User: What surface does this antibody Fv cover on its target, a Roadblock/LAMTOR2 domain-containing protein from Methanobacteriaceae?

Target: MRPISEQICEVLEDMQERADIKESYVIRKDGLIFTSSNPHVKNQRIAAMSASLLEIGKKTLEDVGNDDLKRLLITGDKIQIIIMGFSSVALVCSMNSNTNTGMVFLRMKKAVEEIYDIMREAYGSDAI

Starting Fv: VH: QITLKESGPTLVKPTQTLTLTCTVSGFSLTDSGIHWIRQPPGKALEWLGVIYTKGNARYNAAFMSRLTITKDNSKNQVVLTMNNMDPVDTATYYCARAQKGNDYFDYWGQGTLVTVSS VL: DIQMTQSPSSLSASVGDRVTITCKASQDIKIFLAWYQQKPGKAPKLLIYDASNRFTGVPDRFSGSGYGTDFTFTISSLQPEDIATYFCQQYSTIAVTFGQGTKLEIK

Modelled complex:
């Protein structure tokens, strides 16, 4: 059986071929990088910031309406970032500002399902 | 003008290896994935595999053991190799383009009929 | 693999008729569905992508709709040049799959 980090990296690479995504990461909710689409690029600061933003977004929805966070979208003039938390991790994708974020969101949801299944098969539902 | 053209033998004997070349023009293989799809006479289209922009290939599980897709970006060529051909593999073989970020096929080659018989 | 089931398998209609073809996926494919036209001896031509978007140069008599598992392709007013076989294709998974086709004839 191949290491789960390699299996997840393949999911990220395939997602990037099927959506207009520049870079993608699976991060732990403590802010450490679990896997990236480019293993030669370590962006620990983006991972830590993304984990913090996810926690703030989660708390905001809990306090305002007792609701669960689905995703964060950060839109700038040149770049956009989508962050999706799932289980103990999050998927982070960066893209150009002109990219159709709706289509990226749909591809990210599918990738999240695949990554979750890989992790669940490796660790069991209770461990993730 | 965007074009794809399949070339290679049109008659192959059982057990032989099929090699088809897809030559593309009007776009770069660094911007698009190239898929191979076949259509047996009178039957539905059947996806064989893809080679993506980074050179990573993915295959239909039914053909995975005998199928290889490679490319040369500088020659604008994608090569399909399929081992151990059988008469049931008789079909029209197409290459088709999907721009990076898409998995639907906006441009297709004209197709080449490959007949597998003694 | 995701199975794509088209209905009907063949259809005969008159010029000017509204024609409807359906495609059902065995799993939720969201909007990742395309429609193609294929004339005899020719490669398929893309008509509709992402369930409802017309590809460049496709006449507006062709339309698509649907989400999830049930999809519909419509020709609002059938023309003589629309004689062809029509296929759906899912691309929710990397291993894309095609419907078996609907052969359209004119009375």
């Amino acid at each position: 059986m191949r290491p789960i980090s390699e299996q997840i990296c393949e999911v990220l690479e395939d997602m990037q071929e099927r959506a207009d995504i520049k870079e993608s990461y699976v991060i732990r909710k403590d802010g450490l990088i679990f896997t990236s689409s480019n293993p030669h690029v370590k962006n620990q600061r983006i991972a830590a910031m993304s984990a913090s933003l996810l926690e703030i977004g989660k708390k905001t929805l809990e306090d305002v309406g007792n609701d669960d966070l689905k995703r964060l979208l950060i839109t700038g003039d040149k770049i956009q970032i989508i962050i999706m938390g799932f289980s103990s991790v999050a998927l982070v994708c960066s893209m150009n500002s002109n990219t159709n974020t709706g289509m990226v969101f749909l591809r990210m949801k599918k990738a999240v399902e695949e990554i979750y299944d890989i992790m669940r098969e490796a660790y069991g539902s209770d461990a993730i | 003008q965007i074009t794809l053209k399949e070339s290679g033998p049109t008659l192959v004997k059982p057990t032989q290896t099929l090699t088809l070349t897809c030559t593309v023009s009007g776009f770069s293989l660094t911007d698009s994935g190239i898929h191979w799809i076949r259509q047996p006479p009178g039957k539905a289209l059947e996806w064989l595999g893809v080679i993506y922009t980074k050179g990573n290939a993915r295959y239909n599980a039914a053909f995975m053991s005998r199928l290889t897709i490679t490319k040369d970006n500088s020659k604008n060529q994608v090569v399909l190799t399929m081992n151990n051909m059988d008469p049931v593999d008789t079909a029209t073989y197409y290459c088709a383009r999907a721009q990076k970020g898409n998995d639907y096929f906006d441009y297709w080659g004209q197709g080449t009929l490959v007949t597998v018989s003694s | 693999d995701i199975q794509m089931t088209q209905s009907p398998s063949s259809l005969s209609a008159s010029v000017g008729d509204r024609v409807t073809i359906t495609c059902k996926a065995s799993q939720d494919i969201k909007i990742f569905l395309a429609w193609y036209q294929q004339k005899p001896g020719k490669a398929p031509k893309l008509l509709i992508y992402d369930a409802s978007n017309r590809f460049t140069g496709v006449p507006d008599r062709f339309s698509g709709s649907g989400y999830g598992t049930d999809f519909t392709f419509t020709i609002s007013s059938l023309q003589p040049e629309d004689i062809a076989t029509y296929f759906c294709q899912q691309y929710s998974t990397i291993a894309v799959t095609f419907g078996q086709g609907t052969k359209l004839e004119i009375k």

Advisor: It covers a mostly helical surface. One stretch presents the acidic Glu10, Glu13, Asp14 and Glu17, followed by Arg18 and a loop at Ala19 and Asp20. Another presents the hydrophobic Met103 and Leu106 beside Arg107. Every structure and outcome here is computed, and none is measured.

Target residues have no prefix, while H: and L: mark the antibody's heavy and light chains. Numbering is sequential along each chain. Each design is made from the best one so far, the baseline, and compared with it.

User: What does H:N56R do? In the starting design, H:Asn56 in CDR-H2 only grazes Asp14 and Glu17.

Advisor: It is expected to enhance affinity. H:Arg56 lies against Glu10 and forms salt bridges with Glu10 and Asp14. The longer, positive side chain probably reaches acidic groups that the short, neutral asparagine leaves unused. This design becomes the baseline.

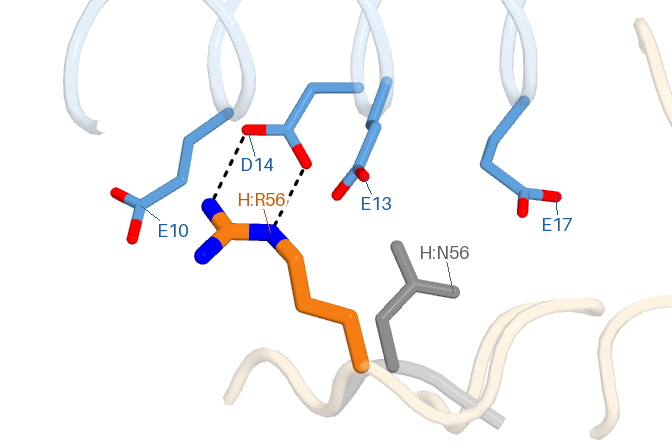
H:N56R, with the old side chain in gray, the new one in orange, and target residues Glu10, Glu13, Asp14 and Glu17 in blue. These views use one predicted model apiece and draw its polar contacts as dashes; the text follows the consensus of the predictions, so the two can differ.

User: L:Ile94 in CDR-L3 rests against Asp14 and Arg18. How does L:I94R fare?

Advisor: This mutation is expected to reduce affinity, so the baseline keeps isoleucine. L:Arg94 makes a salt bridge with Asp14 but gives up the original packing, and both L:Ile31 and L:Asp50 come away from Met103. The new charge pair apparently does not repay those losses, and the nearby Arg18 may make another positive charge awkward.

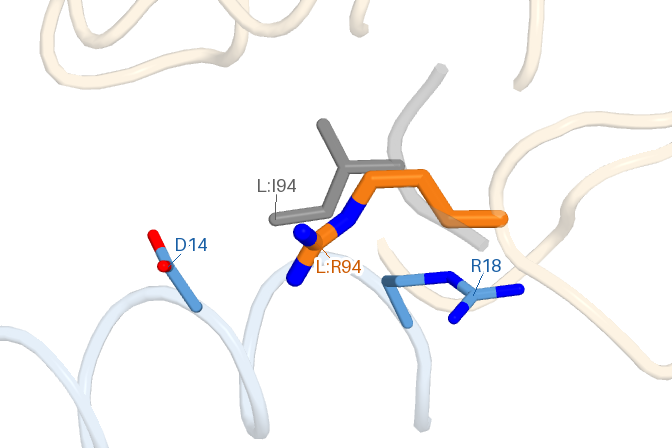
L:I94R beside target residues Asp14 and Arg18.

User: What about H:D103W? H:Asp103 in CDR-H3 lies against Arg18 and forms salt bridges with it and Arg107.

Advisor: The tryptophan is expected to enhance affinity, and it joins H:N56R in the baseline. H:Trp103 packs against Arg18 and hydrogen-bonds to the backbone of Glu17. H:Tyr52 also gains contact with Glu13 and Asp14, including a hydrogen bond to the latter.

The aspartate's salt bridges go, as do the bridge from H:Arg56 to Asp14 and the backbone hydrogen bonds from H:Lys54 to Glu17 and L:Tyr91 to Arg18. A broad ring against arginine, together with the shifts around it, seems to outweigh all this.

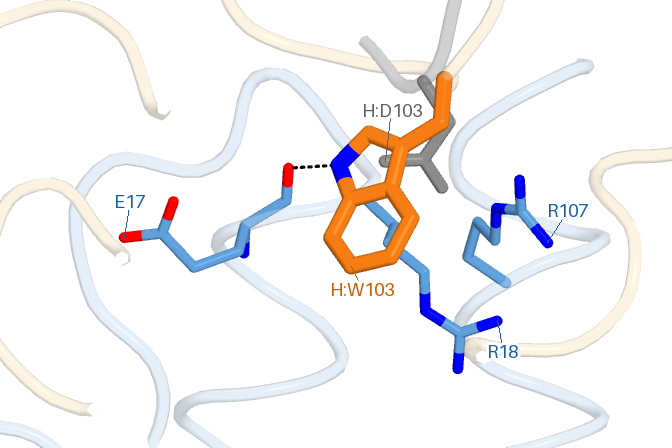
H:D103W with target residues Glu17, Arg18 and Arg107.

User: H:Arg58 in CDR-H2 now has salt bridges to Glu10 and Asp14. What happens with H:R58H?

Advisor: That is expected to reduce affinity, and it is not carried forward. H:His58 only brushes Asp14. H:Arg56 moves its salt bridge from Glu10 to Asp14 and hydrogen-bonds to the Glu10 backbone, while H:Thr53 loses its packing against Glu17. Histidine is shorter and mostly uncharged, so it is probably a poor partner for these carboxylates.

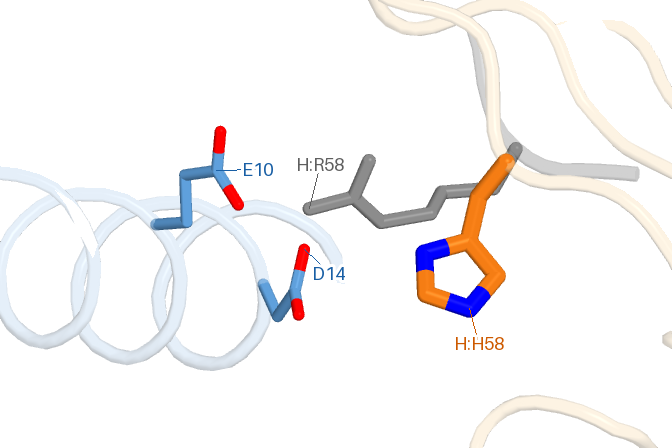
H:R58H near target residues Glu10 and Asp14.

User: And L:F32R? L:Phe32 in CDR-L1 sits against Met103, Leu106 and Arg107.

Advisor: Arginine here is expected to reduce affinity, so phenylalanine stays. L:Arg32 puts its positive charge near Arg107. L:Lys30 loses contact with Leu106, and L:Ile31 and L:Asp50 with Met103. Repulsion and lost hydrophobic packing likely outweigh the gains elsewhere, a salt bridge from H:Arg56 to Glu6 and a hydrogen bond from the H:Gly101 backbone to Arg107.

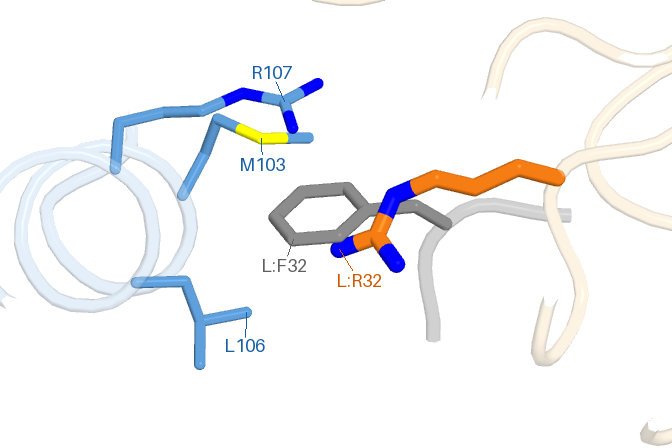
L:F32R with target residues Met103, Leu106 and Arg107.

User: How does H:R58F compare, replacing the arginine that pairs with Glu10 and Asp14?

Advisor: It is expected to reduce affinity sharply, and the baseline stands. No reliable bound structure emerges, so its contacts cannot be described. Phenylalanine cannot form salt bridges, and together with the histidine result this suggests that the position needs arginine's charge and reach.

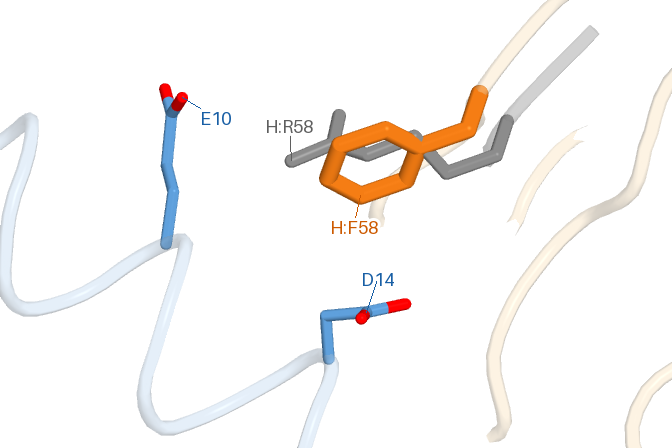
H:R58F with target residues Glu10 and Asp14.

User: H:Lys54 in CDR-H2 has only glancing contact with Glu13, Gln16, Glu17 and Ser37. What is predicted for H:K54Y?

Advisor: It is expected to reduce affinity greatly, so lysine is retained. H:Tyr54 still skims Glu13, Gln16 and Glu17, but H:Tyr52 and H:Arg56 stop packing against Glu13, and L:Ile31 leaves Met103. The residue's own contacts do not explain so large an effect. Lysine may help through longer-range attraction to the acidic helix.

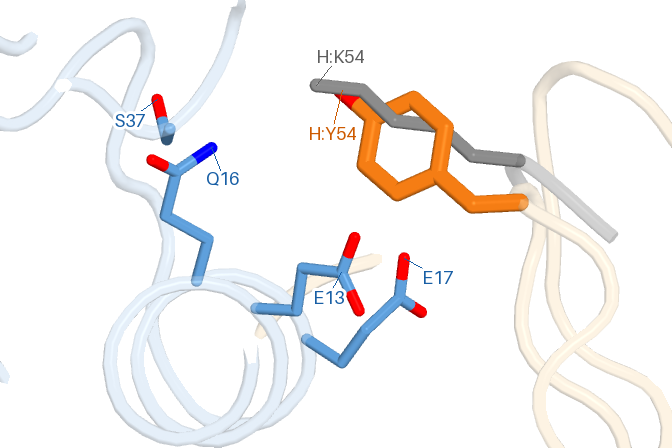
H:K54Y among target residues Glu13, Gln16, Glu17 and Ser37.

User: What of H:K100Y? In the baseline, H:Lys100 in CDR-H3 just reaches Ala19 and Asp20.

Advisor: Affinity is expected to stay about the same. H:Tyr100 makes similarly faint contact with that loop, although H:Thr53 loses its packing against Glu17. Neither side chain seems to contribute much here, and the baseline keeps lysine.

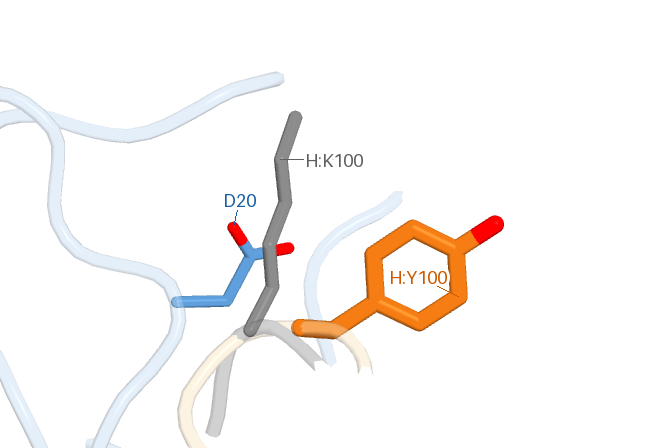
H:K100Y beside target residue Asp20.

User: What does L:I94V do, given that the isoleucine leans on Asp14 and Arg18?

Advisor: Valine is expected to reduce affinity and is not adopted. L:Val94 still touches both residues. Elsewhere, H:Arg58 trades its salt bridge with Glu10 for simple packing, H:Tyr52 leaves Glu13, and L:Asp50 leaves Met103. The smaller side chain may let the Fv settle differently. With arginine also disfavored, isoleucine's size and nonpolar shape appear to fit best among those tried.

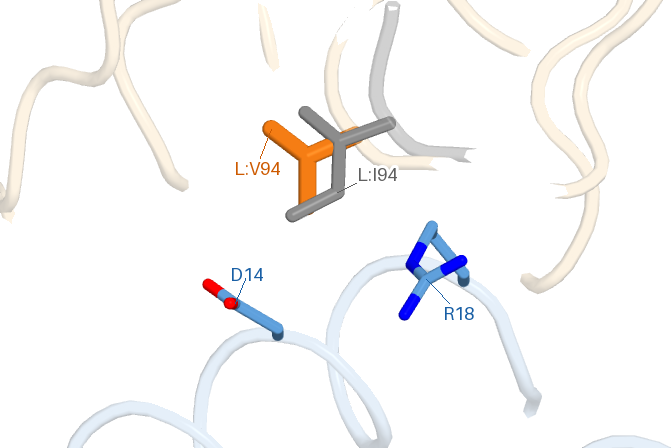
L:I94V with target residues Asp14 and Arg18.

User: H:Tyr52 in CDR-H2 lies across Glu13, Asp14 and Glu17, with a hydrogen bond to Asp14. How does H:Y52N turn out?

Advisor: It is expected to enhance affinity greatly and enters the baseline. H:Asn52 hydrogen-bonds to Glu13 and stays against Glu17. H:Lys54 now packs against Glu13, and H:Gly101 gains a backbone-to-backbone hydrogen bond with Ala19, though H:Trp103 loses its bond to the Glu17 backbone. A compact polar residue plausibly lets CDR-H2 and CDR-H3 fit more snugly around the end of the helix.

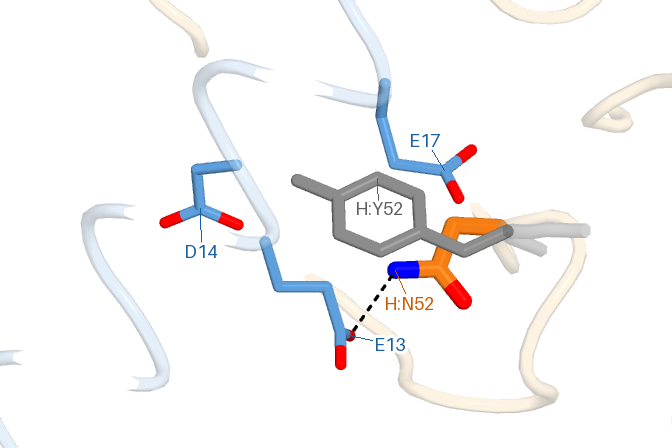
H:Y52N with target residues Glu13, Asp14 and Glu17.

User: H:Trp103 now rests on Glu17 and Arg18. What if H:W103D restores the starting residue?

Advisor: The reversal is expected to reduce affinity by a wide margin, so tryptophan remains. The prediction gives no trustworthy placement of the Fv. This agrees with the earlier preference for a large ring here. Since aspartate does allow a defined complex alongside H:Tyr52, the tryptophan's packing may matter even more once that tyrosine is gone.

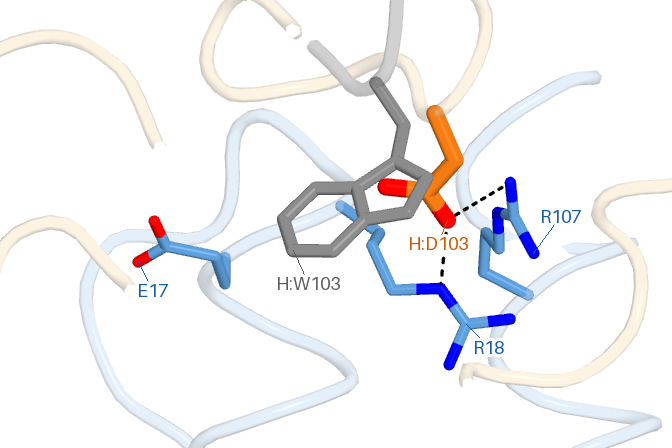
H:W103D with target residues Glu17, Arg18 and Arg107.

User: And L:F32V, at the phenylalanine that covers Met103, Leu106 and Arg107?

Advisor: This design is expected to reduce affinity strongly and is set aside. How it would sit on the target is uncertain. Valine is hydrophobic but probably too short to span the patch. Both it and arginine lack the flat aromatic ring, which seems to be what suits this site.

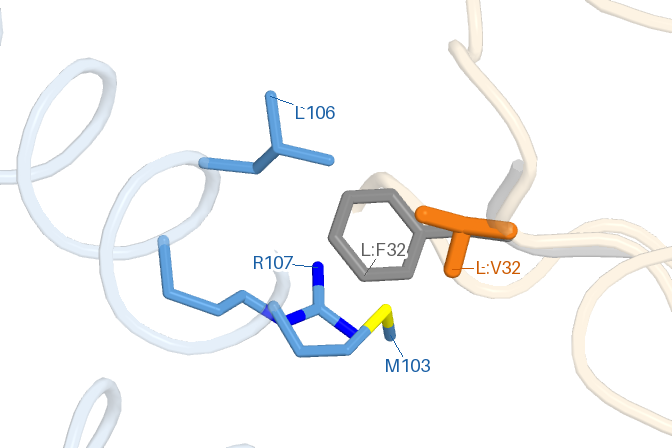
L:F32V laid onto the baseline's pose, with target residues Met103, Leu106 and Arg107.

User: Its CDR-L1 neighbor, L:Ile31, currently touches Met103. What follows from L:I31P?

Advisor: Proline is expected to enhance affinity, and this design becomes the baseline. L:Pro31 contacts both Met103 and Leu106, as the isoleucine does in the starting design. Its compact nonpolar ring likely suits the patch, and its restricted backbone may steady the loop.

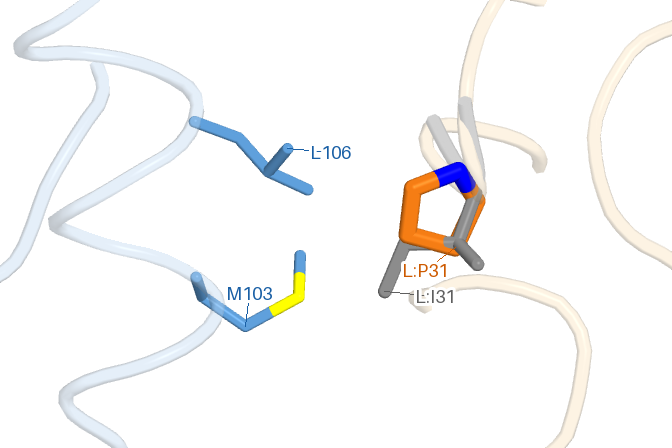
L:I31P beside target residues Met103 and Leu106.

User: H:Gly101 in CDR-H3 forms backbone-to-backbone hydrogen bonds with Glu17 and Ala19. What is the effect of H:G101A?

Advisor: It is expected to reduce affinity steeply, so glycine is kept. There is no dependable model of this complex to show why. The added methyl group may crowd the target, or the hydrogen bonds may require a backbone shape that only glycine adopts easily.

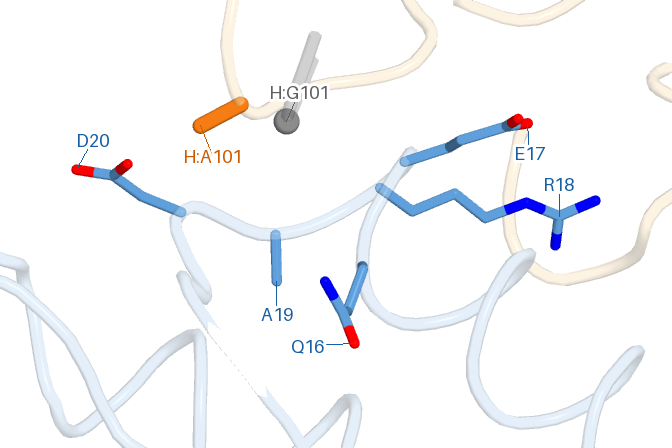
H:G101A with target residues Gln16, Glu17, Arg18, Ala19 and Asp20.

User: Which design comes out best overall?

Advisor: The one carrying H:Y52N + H:N56R + H:D103W + L:I31P. Together these mutations are expected to enhance affinity greatly over the start, and the interface is predicted with confidence.

Final Fv: VH: QITLKESGPTLVKPTQTLTLTCTVSGFSLTDSGIHWIRQPPGKALEWLGVINTKGRARYNAAFMSRLTITKDNSKNQVVLTMNNMDPVDTATYYCARAQKGNWYFDYWGQGTLVTVSS VL: DIQMTQSPSSLSASVGDRVTITCKASQDIKPFLAWYQQKPGKAPKLLIYDASNRFTGVPDRFSGSGYGTDFTFTISSLQPEDIATYFCQQYSTIAVTFGQGTKLEIK

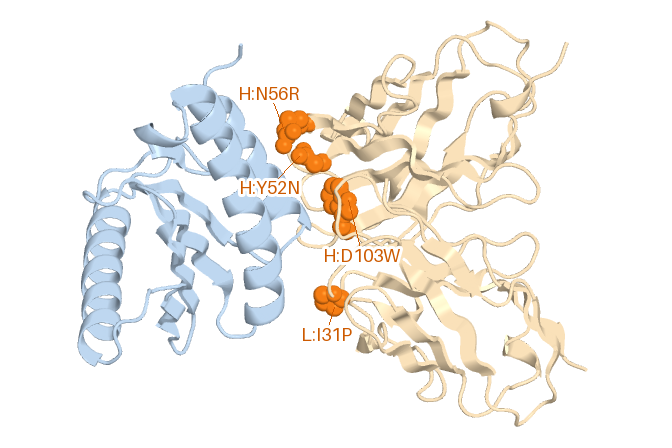
The whole final complex, with the target in pale blue, the binder in pale orange, and the side chains that differ from the start as orange spheres.

User: What does this target want from a binder?

Advisor: Along the acidic helix, the predictions favor long, positive side chains: H:Arg56 pairing with Glu13 and Asp14, H:Arg58 with Asp14, and H:Lys54 resting on Glu13. Small polar residues complete that face, with H:Asn52 hydrogen-bonding to Glu13 and H:Thr53 to Glu17.

At the helix end, they favor close fit. H:Gly101 bonds to the backbone of Glu17 and Ala19, the large H:Trp103 covers Glu17 and Arg18, and the nonpolar L:Ile94 meets Asp14 and Arg18. The backbones of L:Tyr91 and L:Ser92 hold Arg107. Over Met103 and Leu106, the preference is for the nonpolar rings of L:Pro31 and L:Phe32.

The predictions argue against swapping the positive residues of CDR-H2 for aromatic ones, enlarging H:Gly101, or returning H:Trp103 to aspartate. They also disfavor shrinking L:Phe32 or L:Ile94, or placing arginine at either position, close to the target's own arginines.